# Optimizing a Nanobody Against a Bacterial Response Regulator

The target is a response regulator from Pseudomonadota, a member of the family of bacterial signalling proteins that are typically switched by phosphorylation of an aspartate; the chain shown may be one domain of a longer protein.

Target sequence: MGMPSVRVMIVEDEPLIGAAMEMLVEDLGGQPLGPYMSLREGLAAAETETNIDCALLDCNLSREMSWPIADILAEKGVPFAFTSGKGAKDIEPRFAGRPVFTKPVDDSKLTQFILEHAPK

The binder is a nanobody of 114 residues, a single antibody domain that meets its target mainly through three loops, CDR1, CDR2 and CDR3. Residues are numbered sequentially along each chain, not by an antibody numbering scheme.

Starting binder sequence: QVQLVETGGGLVQPGGSLRLSCTASGFTIKKKSLTWYRQAPGKQRELVAVISSNTGRTNYTDSVRGRFTISRDNTKNMVYLQMNSLKPEDTAVYYCNVGGLSSWGQGTQVTVSS

Predicted structure:
């Protein structure tokens, strides 16, 4: 109820998965940004949105990788995690150390990540 | 304790209908989004449908859109999945889940075959 509102950017090209993530953020009292369903939309949002507290990035956006979005978020100092059907082994080495959640993603792990980055 | 119990599965012919129910206990679903997943033998569990906590917004995987309807009854602490026009491809164990909950019930078997 009186929990800090966390602003969570969601990049996910599968509408149902994006909707489920959006609803999880809302259940936590946060503000979802997106879901953005393409590399192009995600890039535009990463460049223009201010006050992103954290982000959830699907690795594969309809055969385009989300790495350029992750680069922008890293430059801005925005914490982010990847979601992946294949797990951490396919993540570009420059993102080593970023959290990777294998699909289907455990809501408790998403919740933990989101709450860790809620504003104080 | 927190529990989810799925019921309503069974054997049905192609084109038939089933209504699944999920009873939550140990917590209230009122402020939680609710989901249905399914898992066919040898396959990963997949998301089927979701319904929001506040607005009743719903979404579905493409293969069931127009055939399945998720709904909720907060006063009975239950979530439902109405499944119409069932196909053999819908054969799976069906599970409900509540946003943020990491544990699963035993699920309910749906078998669509002639």
């Amino acid at each position: 109820m009186g929990m800090p509102s966390v602003r969570v950017m969601i990049v996910e090209d599968e509408p149902l998965i994006g909707a489920a993530m959006e609803m999880l953020v809302e259940d936590l009292g946060g503000q979802p940004l997106g879901p953005y369903m393409s590399l192009r939309e995600g890039l535009a949002a990463a460049e223009t949105e201010t006050n992103i507290d954290c982000a959830l990035l699907d690795c594969n956006l309809s055969r385009e990788m989300s790495w350029p979005i992750a680069d922008i978020l890293a430059e801005k100092g925005v914490p982010f995690a990847f979601t992946s059907g294949k797990g951490a082994k396919d993540i570009e080495p420059r993102f080593a150390g970023r959290p990777v959640f294998t699909k289907p993603v455990d809501d408790s792990k998403l919740t933990q990540f989101i709450l860790e980055h809620a504003p104080k | 304790q927190v529990q989810l119990v799925e019921t309503g599965g069974g054997l049905v012919q192609p084109g038939g209908s089933l209504r699944l129910s999920c009873t939550a206990s140990g917590f209230t679903i009122k402020k939680k989004s609710l989901t249905w997943y399914r898992q066919a033998p040898g396959k990963q569990r997949e998301l089927v449908a979701v319904i929001s906590s506040n607005t009743g917004r719903t979404n579905y995987t493409d293969s069931v859109r127009g055939r399945f309807t998720i709904s909720r009854d907060n006063t009975k602490n239950m979530v439902y999945l109405q499944m119409n026009s069932l196909k053999p491809e819908d054969t799976a164990v069906y599970y409900c889940n509540v946003g943020g909950l990491s544990s699963w019930g035993q699920g309910t078997q749906v078998t669509v075959s002639s």

In the starting model, the nanobody sits on a helical face of the target that mixes greasy and acidic residues. From CDR2, Val50 rests against Leu16, Ala20 and Met23 of the target, and Asn59 lies against Leu16 and Ala19. Arg57 forms salt bridges with the target's Glu22 and Glu26. Ser33 in CDR1 touches Met23 and hydrogen-bonds to Asp27 through both its backbone and its side chain, while Ser53 adds another hydrogen bond to Asp27. Ser52 covers Met23, and the framework residue Leu47 reaches Leu16. In CDR3, Gly99 and Gly100 lie near the target but make only slight contact.

The structures and the outcomes described here are both computed; nothing has been measured, so whether any of these nanobodies binds in reality is unknown. Each variant is compared with the reference, meaning the best design found up to that point.

1. The first variant carries the CDR3 mutations G99M and G100R, and its affinity for the target is predicted to increase. Both glycines only graze the target. In their place, Met99 settles against Ala20, Met23 and Leu24, and Arg100 lies along Leu24 and Leu28. Val50 gives up its contact with Ala20. A plausible reason for the gain is that two side chains now cover a surface that glycine, having none, leaves open. The pair is tested together, so the credit is shared. This variant becomes the reference.

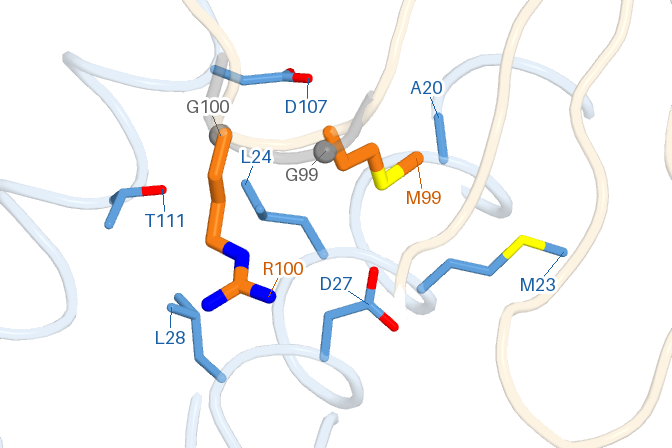
Close-up of G99M and G100R near Ala20, Met23, Leu24, Asp27, Leu28, Asp107 and Thr111 of the target, with the old side chains gray, the new ones orange and the target's residues blue. Only one of the repeated predictions is pictured each time, with dashes for its possible hydrogen bonds; the text follows the consensus of the predictions, so the two can differ.

2. Computationally, the binder carrying K31G (CDR1), V50L (CDR2) and M99R (CDR3) binds far less favorably than the reference. Lys31 has only a marginal contact with the target's Asp27, and Gly31 has none that persists. Leu50 keeps Leu16 and Met23 and adds Ala20. Arg99 gains a salt bridge with Asp107 and a hydrogen bond to the backbone of Ala20, but loses Met23. The new polar contacts evidently do not rescue the variant; one possible reason is that a charged side chain suits this largely greasy patch poorly. The three mutations are not separated. The reference stands.

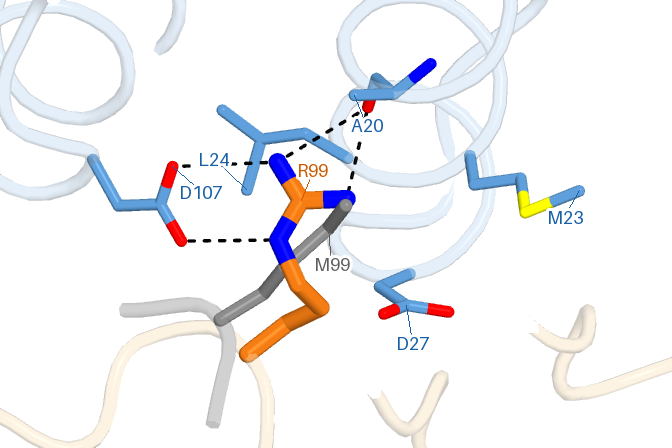
Close-up of M99R near Ala20, Met23, Leu24, Asp27 and Asp107 of the target.

3. S33K (CDR1), I51V (CDR2) and R100Y (CDR3), together against the target: predicted strongly unfavorable. Lys33 gains a salt bridge with Asp107 and a hydrogen bond to the backbone of Ala20, yet the serine side chain's hydrogen bond to Asp27 disappears. Residue 51 has only slight contact with Met23 before and after. Tyr100 keeps Leu28 but exchanges Leu24 for Thr111. Elsewhere, Arg57 loses its salt bridge with Glu22 and Val50 its contact with Leu16. The loss of serine's small hydroxyl group may contribute, though the combination prevents a firm assignment. The reference is unchanged.

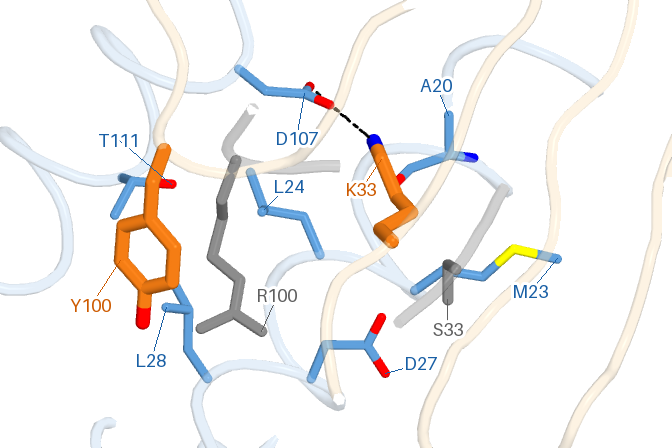
Close-up of S33K and R100Y near Ala20, Met23, Leu24, Asp27, Leu28, Asp107 and Thr111 of the target.

4. The CDR1 mutations K31H and S33R are predicted to render the binder much less potent at binding the target. In the reference, Lys31 merely grazes Asp27, whereas Ser33 holds that residue with two hydrogen bonds and also touches Met23. The model does not place either new side chain reliably, so no replacement contacts can be read. Arginine is far larger than serine and carries a charge, which may disturb this close-fitting spot. The reference is retained.

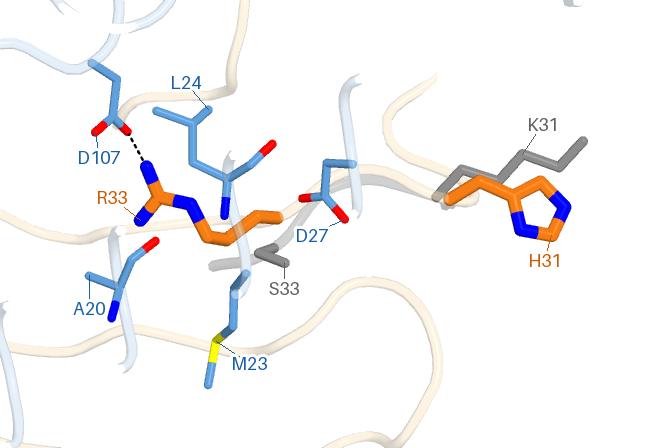
Close-up of K31H and S33R near Ala20, Met23, Leu24, Asp27 and Asp107 of the target.

5. K31G and K32R in CDR1 with M99F in CDR3, compared with the reference, are predicted to preserve affinity for the target. Positions 31 and 32 stay at the edge of the interface, each making only slight contact with Asp27 before and after. Phe99 lies against the same three residues as Met99: Ala20, Met23 and Leu24. The likely reason for the small effect is that one greasy side chain replaces another at position 99. With no predicted gain, the variant is not carried forward.

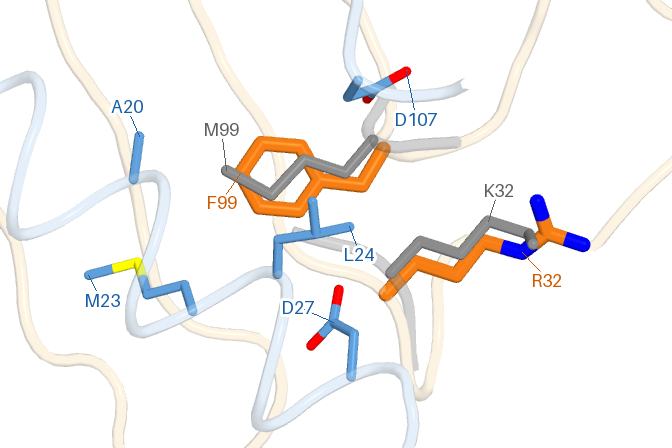
Close-up of K32R and M99F near Ala20, Met23, Leu24, Asp27 and Asp107 of the target.

6. Provided I51N, R57K and N59S are present, all in CDR2, the binder's hold on the target is predicted to loosen greatly. Asn51 touches Met23 as lightly as isoleucine does. Lys57 keeps the positive charge but makes no lasting contact, so the salt bridges with Glu22 and Glu26 vanish. Ser59, shorter than asparagine, only skims Leu16 and Ala19. Loss of the paired charges is a reasonable explanation, but the weakened contact at position 59 may matter too. The reference remains in place.

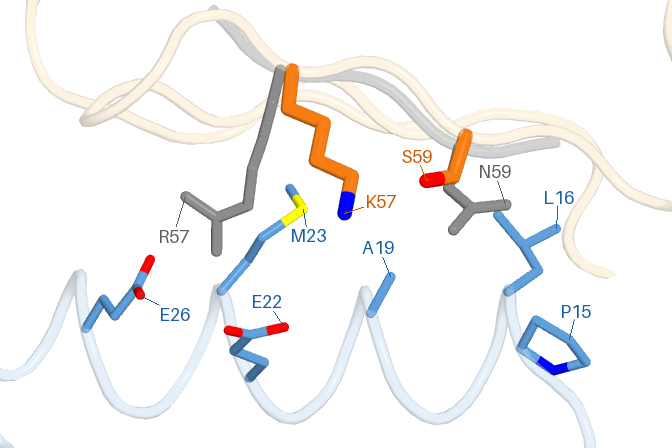
Close-up of R57K and N59S near Pro15, Leu16, Ala19, Glu22, Met23 and Glu26 of the target.

7. The next variant combines S52R and R57H in CDR2, and its affinity for the target is predicted to decrease sharply. In effect, the charge moves: Arg52 takes over the salt bridges with Glu22 and Glu26, while His57 has no stable contact. Arg100 also gains a salt bridge with Asp27. In exchange, Ser33 loses both of its hydrogen bonds to Asp27, and Ser53 loses its own. The bulk of arginine at position 52 may force this rearrangement. The reference is kept.

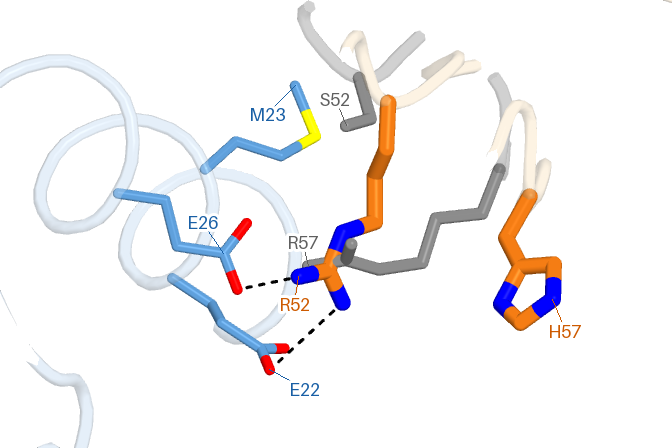
Close-up of S52R and R57H near Glu22, Met23 and Glu26 of the target.

8. Computationally, the binder carrying V50I and N59V, both in CDR2, binds less favorably than the reference. Ile50 still meets Met23 but exchanges Leu16 for Ala20. Val59 keeps the contacts of asparagine with Leu16 and Ala19. The clearest loss lies at an unmutated residue, Arg57, whose salt bridge with Glu26 is gone. That loss may account for part of the decline, but the data do not show which mutation causes it. The reference does not change.

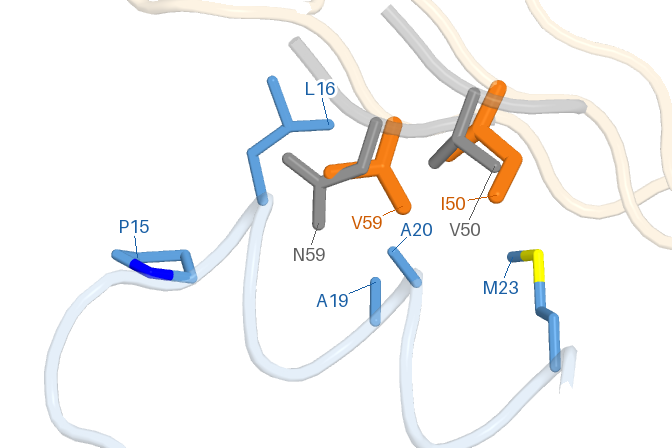
Close-up of V50I and N59V near Pro15, Leu16, Ala19, Ala20 and Met23 of the target.

9. K31G and K32Y in CDR1 with T55S in CDR2, against the target: predicted favorable. The mutated positions themselves explain little. Gly31 and Tyr32 make the same slight contact with Asp27 as the lysines, and residue 55 has no lasting contact in either form. The visible changes are elsewhere: Val50 regains Ala20, and Ser102 in CDR3 forms a hydrogen bond with Asp106. Whether these cause the gain is unclear, and no single mutation can be credited. This variant becomes the new reference.

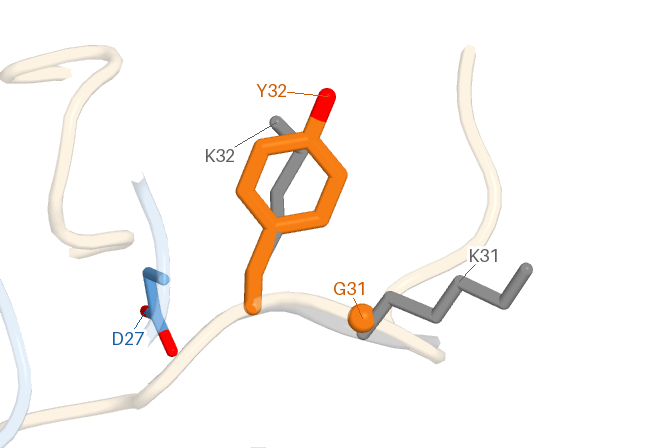
Close-up of K31G and K32Y near Asp27 of the target.

10. S52T in CDR2 and S102V in CDR3 are predicted to render the binder much less potent at binding the target. Thr52 still covers Met23. At position 102, serine's hydrogen bonds to Asp106 and to the backbone of Ser108 are replaced by slight contact from valine, and Val50 loses Ala20. One possible reason is the extra bulk of threonine at a snug position, but the pairing leaves the share of each mutation open. The reference stays as it is.

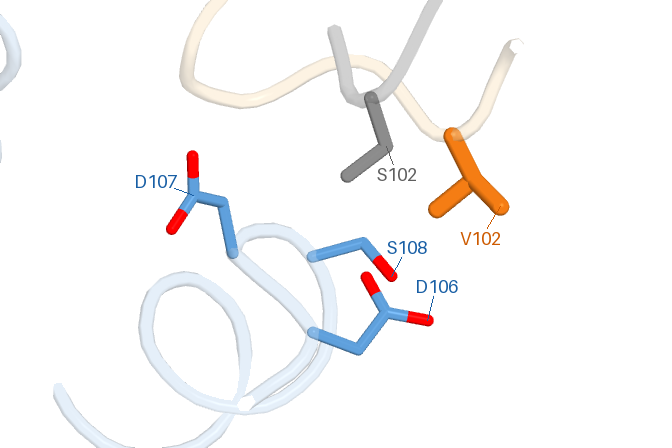
Close-up of S102V near Asp106, Asp107 and Ser108 of the target.

11. T58M (CDR2) and S102G (CDR3), compared with the reference, are predicted to preserve affinity for the target. Residue 58 makes no lasting contact either as threonine or as methionine. Gly102 has no side chain with which to hydrogen-bond, so both of serine's bonds are lost and only slight contact with Asp106 and Ser108 remains. Leu47 meanwhile picks up Ile17. The modelled bonds of Ser102 therefore seem to contribute little. The reference is not replaced.

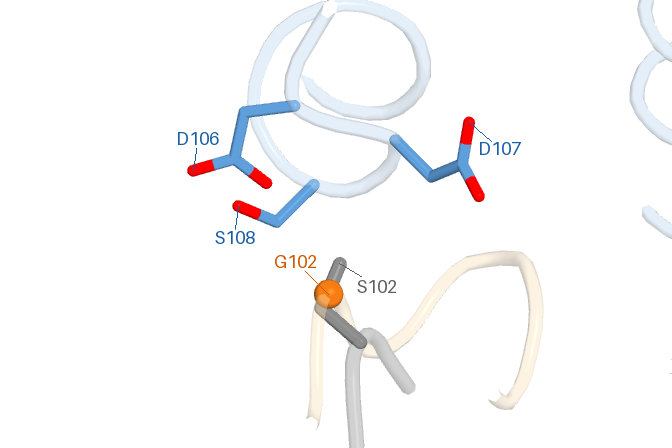
Close-up of S102G near Asp106, Asp107 and Ser108 of the target.

12. Provided K30I (CDR1) and G56R (CDR2) are present, the binder's hold on the target is predicted to stay about the same. Neither position has a stable contact with the target before or after mutation, even though isoleucine removes a charge and arginine adds one. Ser102 loses its hydrogen bond to Asp106, again without a clear penalty. The simplest reading is that both positions lie outside the working interface. The reference holds.

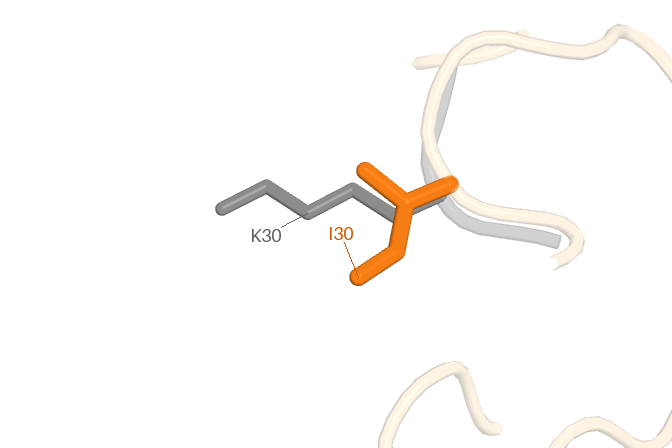
Close-up of K30I, with no target residue close enough to be drawn.

13. The next variant joins S33K in CDR1 to S53L and N59S in CDR2, and its affinity for the target is predicted to decrease sharply. In the reference, Ser33 and Ser53 both hydrogen-bond to Asp27, and Asn59 lies against Leu16 and Ala19. None of the three replacements is placed reliably, so their new contacts remain unknown. Leucine's side chain cannot hydrogen-bond to Asp27, which may be part of the problem. The reference is still the design to beat.

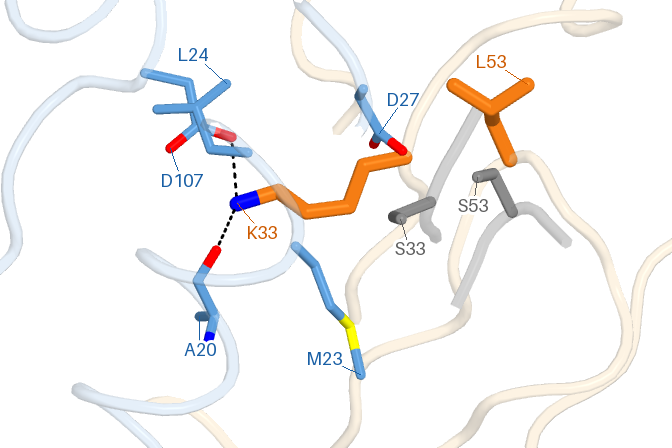
Close-up of S33K and S53L near Ala20, Met23, Leu24, Asp27 and Asp107 of the target.

14. Computationally, the binder carrying M99F, R100G and L101V, all in CDR3, binds far less favorably than the reference. Phe99 keeps methionine's contacts with Ala20 and Leu24, and residue 101 has no stable contact in either form. Gly100, however, gives up the contacts of arginine with Leu24, Asp27 and Leu28, and Val50 loses Ala20. Since phenylalanine at 99 is tolerated in an earlier variant, the missing arginine side chain is the likelier cause, though it is not isolated. The reference is preserved.

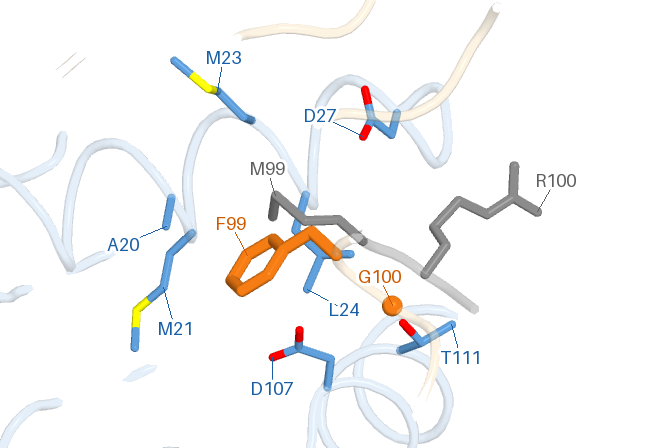
Close-up of M99F and R100G near Ala20, Met21, Met23, Leu24, Asp27, Asp107 and Thr111 of the target.

15. L101I and S102G, neighbors in CDR3, against the target: no clear predicted effect. Residue 101 has no lasting contact as leucine or as isoleucine, two greasy side chains of equal size. Gly102 loses both the hydrogen bond to Asp106 and the one to the backbone of Ser108, and here keeps no stable contact at all. As before, their absence carries no evident cost. The reference is not updated.

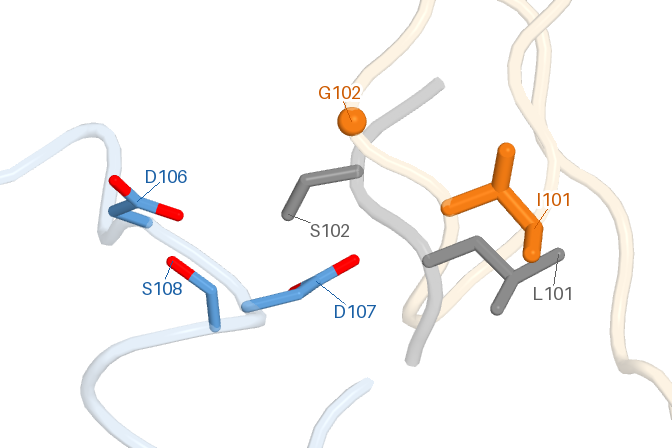
Close-up of L101I and S102G near Asp106, Asp107 and Ser108 of the target.

16. I51F, S52W and R57K, all in CDR2, are predicted to render the binder much less potent at binding the target. In the reference, Ile51 grazes Met23, Ser52 covers it, and Arg57 pairs with Glu22 and Glu26. The model gives no trustworthy position for any of the three new side chains. Two large aromatic groups may simply be too bulky here, but the change at Arg57 could weigh just as much. The reference is left alone.

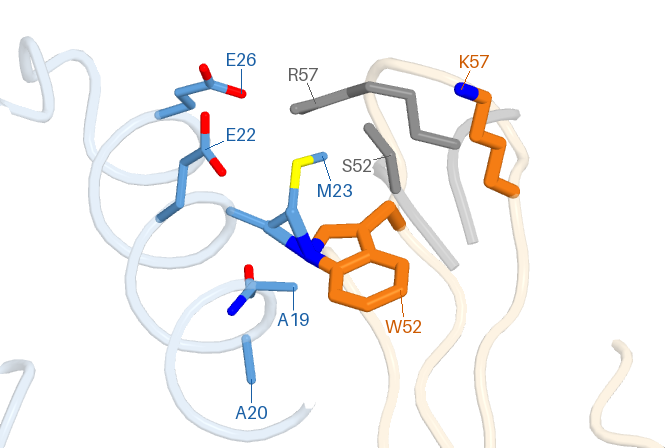
Close-up of S52W and R57K near Ala19, Ala20, Glu22, Met23 and Glu26 of the target.

17. G31D and S33V in CDR1 with V50Q in CDR2, compared with the reference, are predicted to reduce affinity for the target greatly. Gly31 lies close to Asp27, Ser33 hydrogen-bonds to it, and Val50 rests against Leu16, Ala20 and Met23. The new side chains cannot be placed with confidence. Valine's side chain cannot form serine's hydrogen bond, which offers one partial explanation; the other two mutations may also contribute. The reference persists.

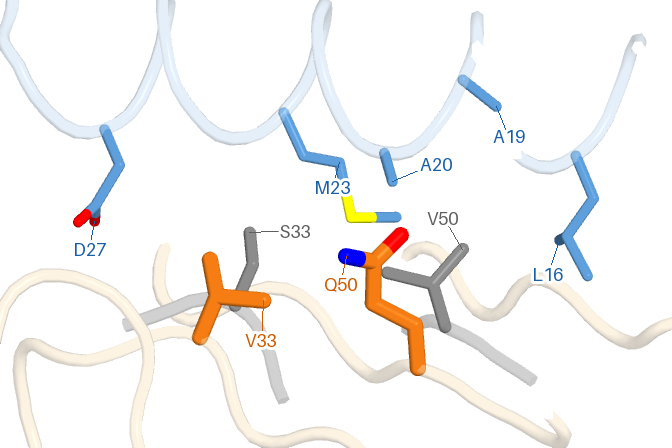
Close-up of S33V and V50Q near Leu16, Ala19, Ala20, Met23 and Asp27 of the target.

18. Provided M99L and S102Q are present, both in CDR3, the binder's hold on the target is predicted to remain about the same. Leu99 keeps Ala20 and Leu24 and adds Met23. Gln102 lies against Asp106 but forms neither of serine's hydrogen bonds. Leucine probably serves because it is greasy, like methionine, and covers the same patch. The reference is maintained.

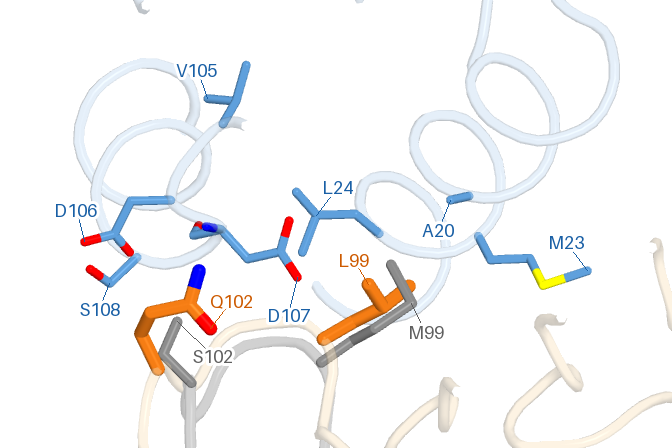
Close-up of M99L and S102Q near Ala20, Met23, Leu24, Val105, Asp106, Asp107 and Ser108 of the target.

19. This variant carries G31A in CDR1 and N59T in CDR2, and its affinity for the target is predicted to decrease. Ala31 still grazes Asp27, and Thr59 keeps the contacts with Leu16 and Ala19. The differences appear elsewhere: Val50 loses Ala20, and Arg100 gives up Leu24 while gaining a hydrogen bond to the backbone of Asp27. The contacts do not clearly explain the decline or show which mutation drives it. The reference remains the variant from paragraph 9.

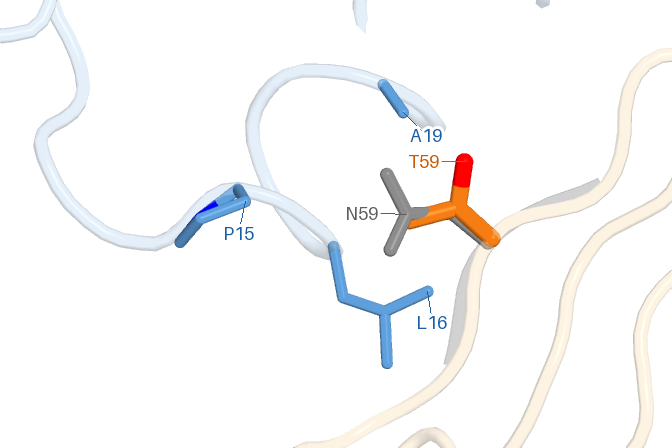
Close-up of N59T near Pro15, Leu16 and Ala19 of the target.

The best design overall therefore combines G99M and G100R with K31G, K32Y and T55S, and it is predicted to bind far better than the starting nanobody.

Final binder sequence: QVQLVETGGGLVQPGGSLRLSCTASGFTIKGYSLTWYRQAPGKQRELVAVISSNSGRTNYTDSVRGRFTISRDNTKNMVYLQMNSLKPEDTAVYYCNVMRLSSWGQGTQVTVSS

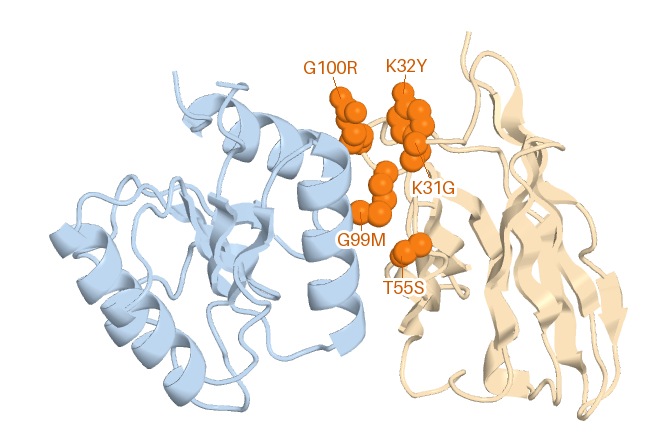
The whole final complex, with the target pale blue, the binder pale orange and the side chains that differ from the start shown as orange spheres.

What this target appears to want is a binder that matches its mixture of greasy and acidic residues. The predictions favor greasy side chains at position 99, where methionine, leucine and phenylalanine all cover Ala20 and Leu24; the one charged replacement, arginine, appears in a much weaker variant. At position 100, arginine is favored over glycine and tyrosine, although neither comparison is made alone.

Around the acidic residues, the predictions favor keeping Arg57 opposite Glu22 and Glu26. Lysine and histidine there always accompany large predicted losses, so positive charge alone does not seem to suffice. Small serines are favored at positions 33 and 53, facing Asp27, and at position 52, against Met23. Every larger replacement tried at these sites falls in a much weaker variant, always alongside other mutations.

Val50 and Asn59 are also best kept. Leucine, isoleucine and glutamine at 50, and serine, valine and threonine at 59, all occur in weaker variants, even where the contacts look preserved. The reason is unresolved, and none of these changes is tested alone.

Other positions seem more forgiving. Ser102 can become glycine or glutamine without clear predicted cost, despite its hydrogen bonds, while valine there is uncertain because it arrives with S52T. Positions 30, 56, 58 and 101 make no lasting contact and offer little leverage. Glycine at 31 and tyrosine at 32 belong to the best design, but their individual value is unknown. Overall, the predictions favor filling open greasy surface while leaving the established contacts with Asp27, Glu22 and Glu26 undisturbed, and they suggest that a new salt bridge is a poor bargain when it displaces those contacts.